Substitutions in a nanobody designed against a Lysobacter pythonis antidote protein

The starting design is a 115-residue nanobody (VHH) that sits against a mostly helical surface of a putative addiction module antidote protein from Lysobacter pythonis. All structures and binding effects here come from computation, with nothing measured.

Target sequence: MAGAFETDDSGFITRAKDLTQSGQAIADFMAGVFETNDSGFITRALGVVTRAKGMTRIAHETGLSQEQLCSSFNEDGNPTLRTMRVVMKALGIELTAKTAATH

Starting nanobody: QVQLQESGGGLVQAGGSLRLSCAVSGITVNTAMMYWYRQAPGKQRELVAIIYPRGSTNYADSAKGRFTISRDNTKNTVYLQMDNLKPEDTAVYYCNALRRSRDYWGQGTQVTVSS

Structure prediction before any mutation:
């Protein structure tokens, strides 16, 4: 089980419960994801958060279809900056910048 | 093939200390969000601590001030230092890595705190 246990949706479901409890929880999670500097992880994580907040609600608030949200926010997605901004705003989070770590 | 292997659990008296280790292969720990979770008998698995890729940390309220998550990037290992242990800390402790779209779990290590 250890090492050979690949993720299933149960791990994301556990985190989704935490994410729905506050906007700060969403911000903390996404900040950690951004620190990986992995675009596929970032787009997938936004998809996870979007589903946790409610796909129909986020689609309505952003003016995007659920199809657009799904195609943009998966491991292979390449959303525009505008798309990321409107989705992040609907999730209650903002873009920011930090200096890169030296090590 | 990512592997997480916990060690360091055992039996300890209340007030004592333990250090758990999570040896990781297949991914680099500073590219992942690394977690410790625990699950006591009959209870839901609960978050204990997080170490983020850049090294910042966060803790559950029950762990603050007593537990410290850390890592050694050269050994690709994450640690949980547990001090001032209480019987309520008795649980199986799990190491967990979230990287890309994958969750990886260790098998867990039992920690038992006697009064």
């Amino acid at each position: 089980m250890a090492g050979a246990f690949e993720t299933d949706d149960s791990g994301f479901i556990t985190r989704a419960k935490d994410l729905t409890q506050s906007g700060q929880a969403i911000a903390d999670f996404m900040a950690g994801v951004f620190e990986t500097n992995d675009s596929g992880f970032i787009t997938r994580a936004l998809g996870v958060v979007t589903r946790a907040k409610g796909m129909t609600r986020i689609a309505h608030e952003t003016g995007l279809s659920q199809e657009q949200l799904c195609s943009s926010f998966n491991e292979d997605g390449n959303p525009t900056l505008r798309t990321m901004r409107v989705v992040m705003k609907a999730l209650g989070i903002e873009l920011t910048a930090k200096t890169a770590a030296t090590h | 093939q990512v592997q997480l292997q916990e060690s360091g659990g055992g039996l300890v008296q209340a007030g004592g200390s333990l250090r758990l280790s999570c040896a990781v292969s297949g991914i680099t720990v500073n590219t992942a969000m690394m977690y410790w979770y625990r699950q006591a008998p009959g209870k839901q698995r609960e978050l204990v601590a997080i170490i983020y890729p850049r090294g910042s940390t966060n803790y559950a309220d029950s762990a603050k001030g007593r537990f410290t998550i850390s890592r050694d990037n050269t050994k690709n290992t994450v640690y949980l230092q547990m001090d001032n242990l209480k019987p309520e800390d008795t649980a199986v402790y799990y190491c967990n890595a979230l990287r890309r779209s994958r969750d990886y779990w260790g098998q867990g290590t039992q920690v038992t705190v006697s009064s």

Numbering is sequential along each chain, so it differs from the standard antibody schemes. In CDR1, Met33 lies on the target's Phe29, Gly32 and Val33. In CDR2, Tyr52 and Pro53 cover target Gly32, while Arg54 hydrogen bonds through its backbone to target Glu35. In CDR3, Leu98 rests against the target's Phe12, Arg15, Phe29 and Phe41, and Arg100 forms a salt bridge with target Asp38. The target's Arg15 also receives hydrogen bonds from Tyr35 and Asn96 and a salt bridge from Asp103.

Each step makes one substitution in the best design so far, which I call the reference, and is compared with it.

The first step is p.Arg102Ser, replacing a CDR3 arginine that has no lasting contact with the target. The predicted verdict is a gain, and the variant becomes the reference. Ser102 only grazes target Arg44, but nearby Arg100 now lies against target Gly40 and Phe41 and makes a backbone hydrogen bond to Arg44, while Ser101 stops packing against Arg44. Removing a long, positive side chain near a target arginine may let the loop settle.

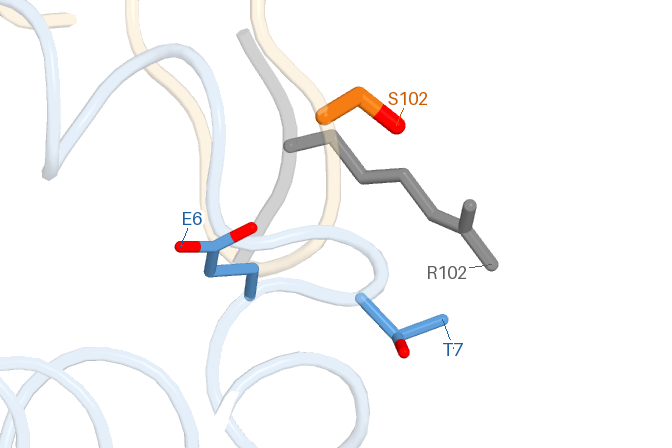
The p.Arg102Ser site near target Glu6 and Thr7, with the old side chain in gray, the new one in orange and target residues in blue. Each close-up shows one of several predicted models, with close polar atoms joined by dashes; some don't hold up in repeat predictions, and the text doesn't count them.

Next, p.Pro53Leu changes the CDR2 proline that rests on target Gly32 and Glu35. Relative to the reference, it probably binds far worse. The model cannot place the nanobody with confidence, so there are no new contacts to read. Leucine may be too large for a spot so close to the target helix.

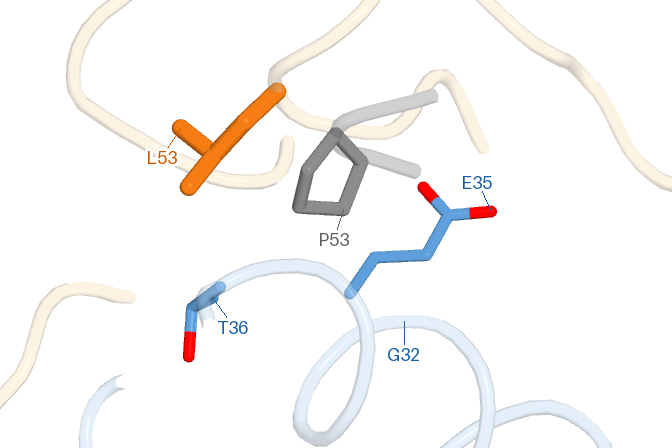
The p.Pro53Leu site with target Gly32, Glu35 and Thr36.

Back in CDR3, p.Arg99Ala shortens an arginine that only brushes target Phe41. With it, the modelled complex is tighter, so Ala99 joins Ser102 in the reference. Ala99 makes a backbone hydrogen bond to target Arg44, although Ser101 loses its bond to target Glu75. Shedding another little-used positive side chain plausibly helps the main chain approach Arg44.

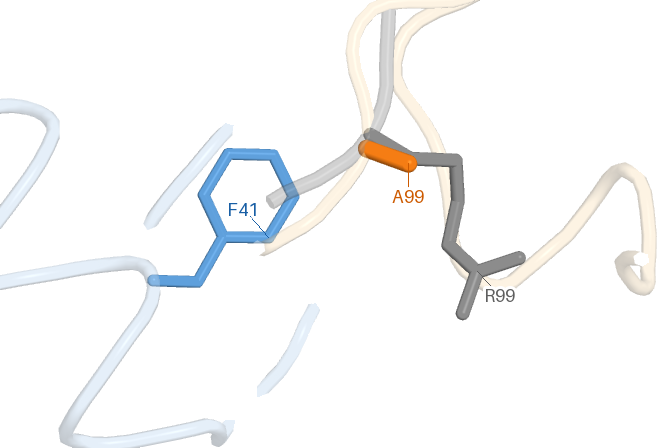
The p.Arg99Ala site beside target Phe41.

With p.Pro53Gln, a flexible polar side chain replaces the ring that now touches target Gly32, Glu35 and Thr36. This variant is likely to bind far less avidly than the reference. No reliable binding mode emerges, which suggests that the ability to hydrogen bond does not replace proline's compact fit.

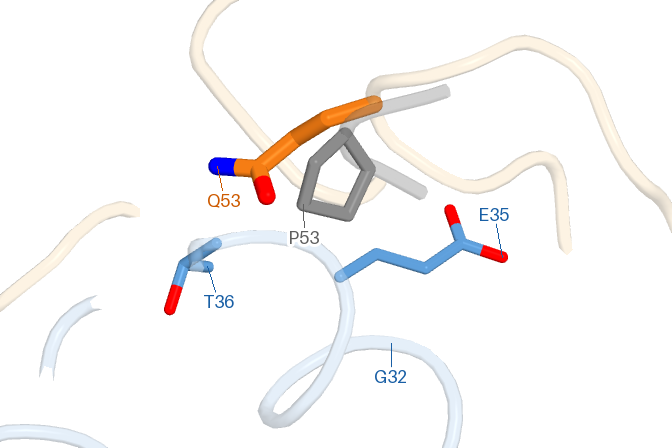
The p.Pro53Gln site with target Gly32, Glu35 and Thr36.

The substitution p.Arg100Val removes the CDR3 arginine that pairs with target Asp38, lies along Gly40 and Phe41, and bonds through its backbone to Arg44. It is predicted to impair binding severely. The model finds no convincing placement, presumably because valine has neither the charge nor the reach to engage Asp38.

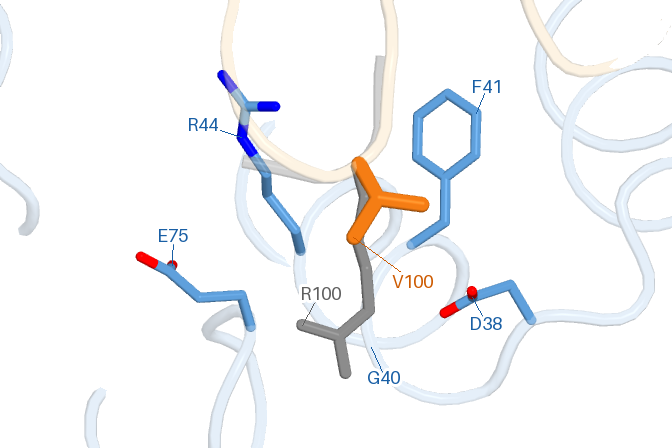
The p.Arg100Val site with target Asp38, Gly40, Phe41, Arg44 and Glu75.

Then p.Ser102Val alters the serine that lightly touches target Arg44. Once it is made, the nanobody is expected to grip more loosely than the reference. Valine makes the same faint contact, so the contacts do not explain the loss. A branched, nonpolar side chain may suit this loop position poorly.

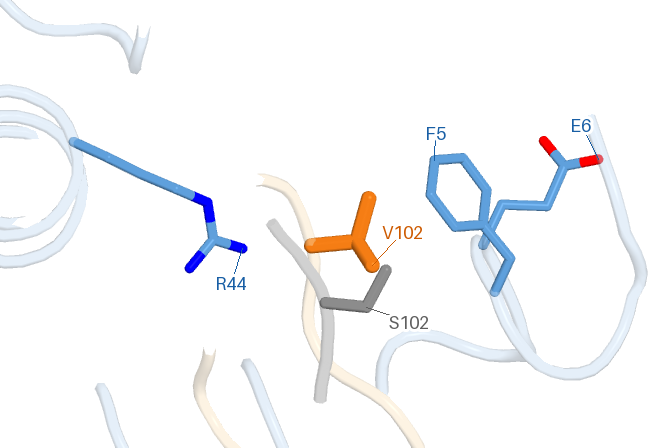
The p.Ser102Val site with target Phe5, Glu6 and Arg44.

At the end of CDR3, p.Tyr104Ile replaces a tyrosine that just reaches target Phe5. The computed verdict is neutral, and the reference keeps its tyrosine. Ile104 grazes target Glu6 instead, and Ser102 picks up a backbone hydrogen bond to target Arg44. Position 104 seems too peripheral for this exchange to matter.

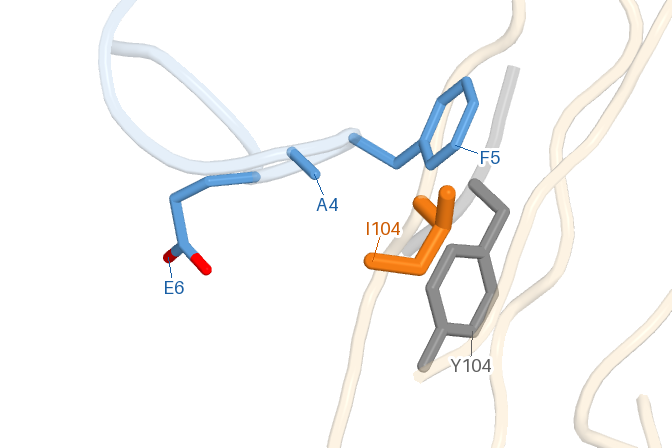
The p.Tyr104Ile site with target Ala4, Phe5 and Glu6.

In p.Pro53Asn, a short amide takes the place of the proline on target Gly32, Glu35 and Thr36. It probably binds far worse than the reference, and the model settles on no dependable pose. Asparagine is fairly small, so bulk is unlikely to be the whole story: proline's restraint on the CDR2 backbone may count too.

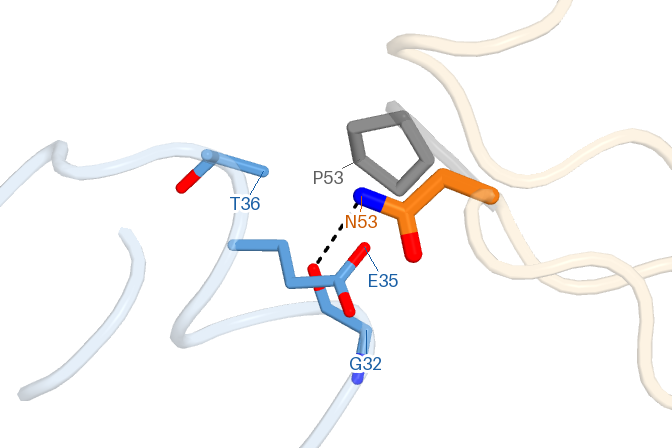
The p.Pro53Asn site with target Gly32, Glu35 and Thr36.

With p.Ser102Gly, the side chain that skims target Arg44 disappears altogether. The predicted complex is about as tight as before, and Ser102 stays. Gly102 still skims Arg44, but the nanobody shifts. Tyr35 moves its packing from target Arg15 to Leu19, and Tyr37 and Trp105 close against Arg15. Meanwhile the nanobody's Gln44 loses a hydrogen bond to target Lys17, and Leu98 leaves target Phe41. These changes appear to cancel.

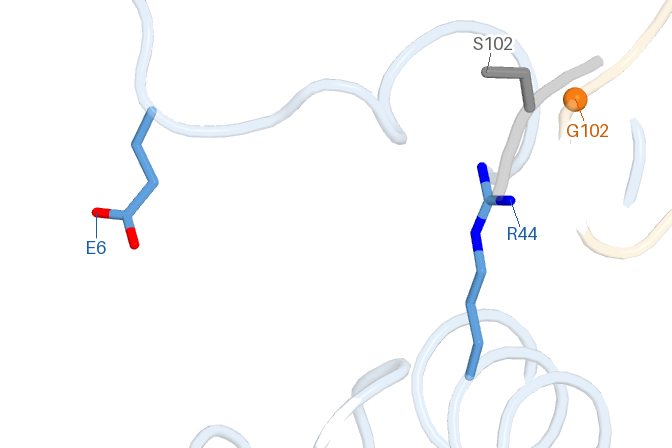
The p.Ser102Gly site with target Glu6 and Arg44.

The next step, p.Asp103Tyr, replaces the CDR3 aspartate that touches target Gly11 and forms a salt bridge with Arg15. The variant is likely to bind much less avidly than the reference. Tyr103 lies against target Asp8, Asp9, Gly11 and Phe12 and hydrogen bonds to the Asp8 backbone, while Ser101 regains its bond to target Glu75. However, the salt bridge is gone, as are the bonds from Gln44 to target Lys17 and from Ala99 to target Arg44. The added surface apparently cannot repay those losses.

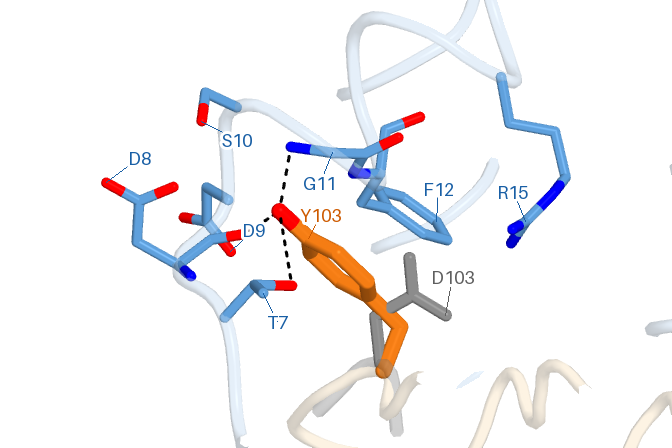
The p.Asp103Tyr site with target Thr7 through Phe12, and Arg15.

In CDR2, p.Pro53Ile puts a branched hydrophobic residue where proline meets target Gly32, Glu35 and Thr36. It is predicted to impair binding. Ile53 contacts target Gly32, Val33 and Phe41 in a shifted pose. Met33 and Tyr52 leave Gly32 and pick up target Phe41 and Phe29 respectively, Leu47 reaches target Asp18, and Gln44 loses its bond to target Lys17. Isoleucine seems to fit only by pulling its neighbours out of register.

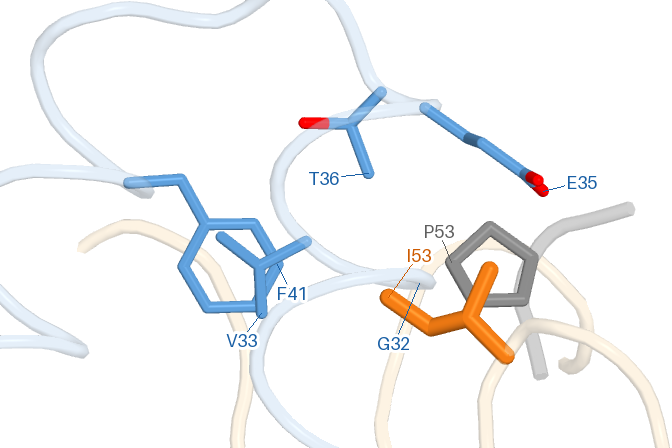
The p.Pro53Ile site with target Gly32, Val33, Glu35, Thr36 and Phe41.

In CDR1, p.Met33Lys swaps the methionine lying on target Phe29, Gly32 and Val33 for a charged residue of similar length. The nanobody is expected to grip far more loosely than the reference, and no trustworthy pose results. The likely cost is burying a positive charge against a nonpolar patch.

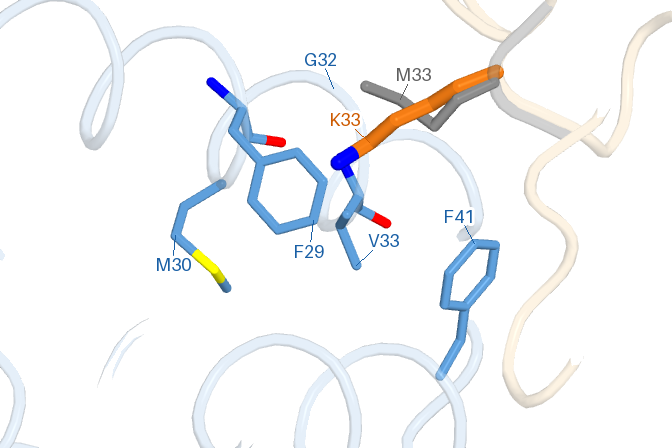
The p.Met33Lys variant overlaid on the earlier design's pose, with target Phe29, Met30, Gly32, Val33 and Phe41.

With p.Arg100Glu, the charge reverses on the residue that pairs with target Asp38 and also contacts Gly40, Phe41 and Arg44. The predicted verdict is a large loss. The model cannot dock this variant convincingly, consistent with a salt bridge turning into repulsion between two carboxylates.

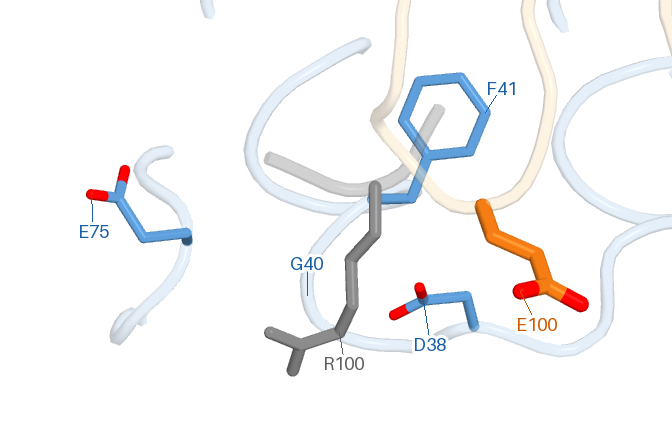
The p.Arg100Glu site with target Asp38, Gly40, Phe41 and Glu75.

The substitution p.Leu98Phe enlarges the CDR3 leucine that sits against target Arg15, Phe29 and Phe41. Relative to the reference, it probably binds far better, and it is carried forward with Ala99 and Ser102. Phe98 keeps those partners and adds target Val33, Arg44, Ala45 and Val48, while Ser102 gains a backbone hydrogen bond to Arg44. The aromatic ring seems to fill a largely hydrophobic pocket between helices that leucine only partly occupied.

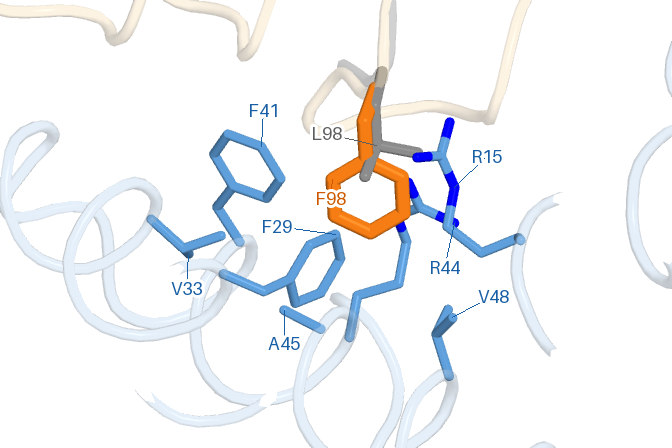
The p.Leu98Phe site with target Arg15, Phe29, Val33, Phe41, Arg44, Ala45 and Val48.

Now p.Arg100Glu is tried in the Phe98 background, where the arginine still pairs with target Asp38, touches Phe41 and bonds through its backbone to Arg44. The complex is predicted to be far weaker, with no credible pose. Better packing at position 98 does not appear to offset a like charge facing Asp38.

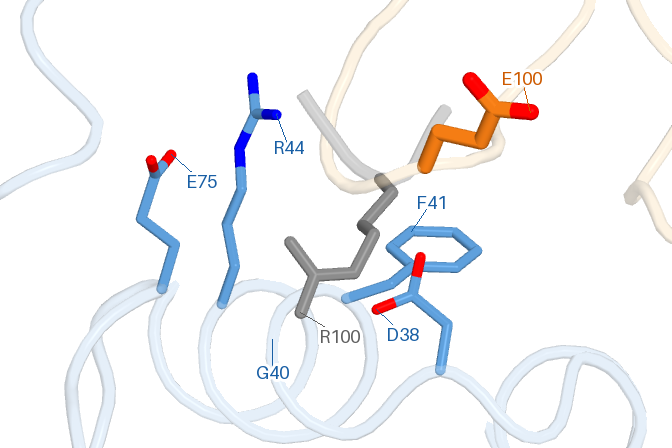
The p.Arg100Glu site in the Phe98 background, with target Asp38, Gly40, Phe41, Arg44 and Glu75.

The same background receives p.Asp103Tyr, at an aspartate whose contact is now just the salt bridge to target Arg15. This variant is likely to bind much less avidly than the reference. This time the model gives no reliable placement, which strengthens the inference that Arg15 needs an acidic partner here.

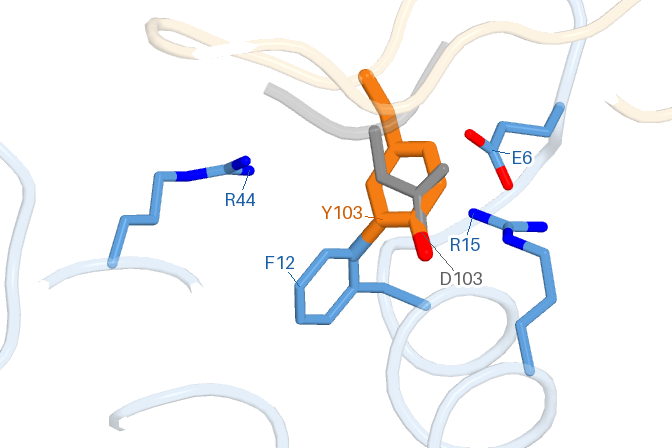
The p.Asp103Tyr site in the Phe98 background, with target Glu6, Phe12, Arg15 and Arg44.

Next, p.Tyr52Phe removes the hydroxyl from the CDR2 ring covering target Gly32. It has no appreciable predicted effect on binding and is not kept. Phe52 covers Gly32 as well, so the ring presumably supplies the contact and the hydroxyl adds little.

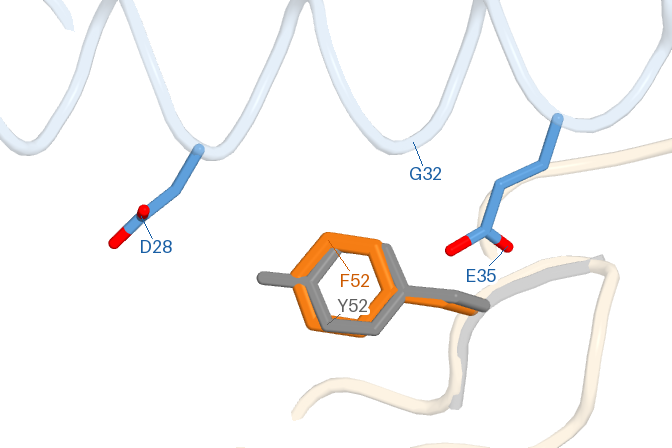
The p.Tyr52Phe site with target Asp28, Gly32 and Glu35.

With p.Ser102Asn, an amide replaces the serine, which in this reference hydrogen bonds to target Glu6 and, through its backbone, to Arg44. The nanobody is expected to grip about as tightly as before, so the serine remains. Asn102 keeps the backbone bond but loses the one to Glu6, suggesting that the Glu6 bond contributes little.

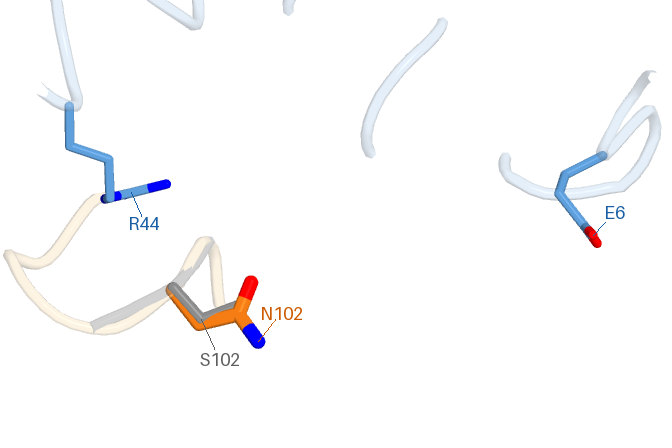
The p.Ser102Asn site with target Glu6 and Arg44.

Then p.Asp103Glu lengthens the acid paired with target Arg15 by one carbon. The computed verdict is neutral, and the reference is unchanged. Glu103 preserves the salt bridge, although Phe98 no longer rests against Arg15. The charge seems to matter more than the exact length.

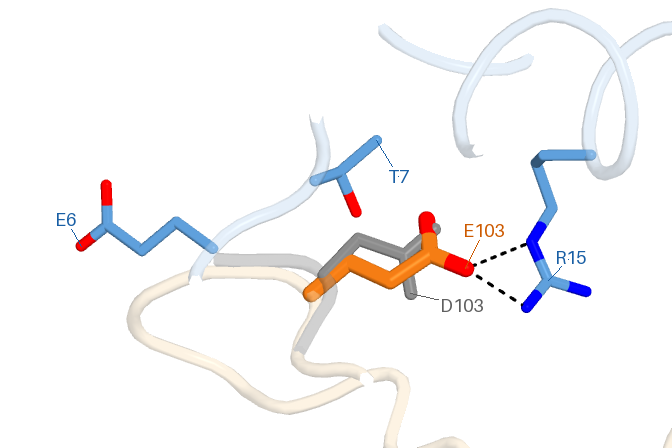
The p.Asp103Glu site with target Glu6, Thr7 and Arg15.

The best design overall is p.Leu98Phe + p.Arg99Ala + p.Arg102Ser, which is predicted to bind far better than the start and has a confidently modelled interface.

Final nanobody: QVQLQESGGGLVQAGGSLRLSCAVSGITVNTAMMYWYRQAPGKQRELVAIIYPRGSTNYADSAKGRFTISRDNTKNTVYLQMDNLKPEDTAVYYCNAFARSSDYWGQGTQVTVSS

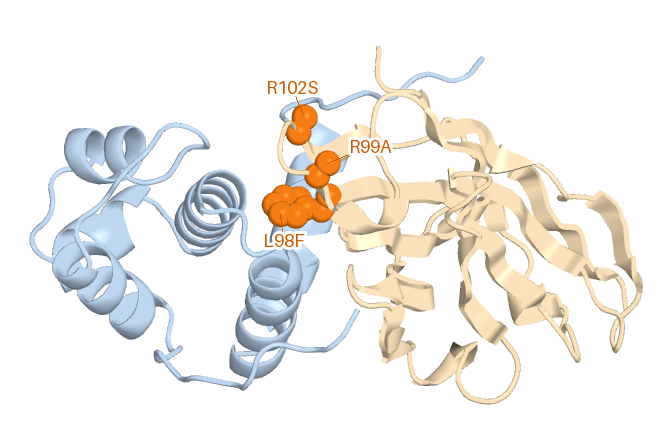
The whole final complex, with the target in pale blue, the nanobody in pale orange and the side chains that differ from the start as orange spheres.

Framework residues also contribute to this complex, though no step varies them. Tyr37 hydrogen bonds to target Arg15 and Asp18, Gln44 and Arg45 meet target Lys17, and Trp105 lies on target Gly11 and Thr14 while pairing backbone to backbone with Phe5.

For this target, the predictions favor a hydrophobic centre held between two salt bridges. Nanobody position 98 does best with phenylalanine in the pocket lined by target Phe29, Val33, Phe41, Ala45 and Val48, with Met33 covering the adjoining nonpolar patch. Position 100 wants arginine facing target Asp38, and position 103 wants aspartate or glutamate facing target Arg15. Over target Gly32, proline beats every replacement tried at 53, and either tyrosine or phenylalanine serves at 52. Near target Arg44, the predictions favor alanine at 99 and serine, glycine or asparagine at 102, with the CDR3 backbone supplying the hydrogen bonds. They argue against arginine at 99 or 102, valine at 102, lysine at 33, replacing Pro53, and giving up either salt bridge.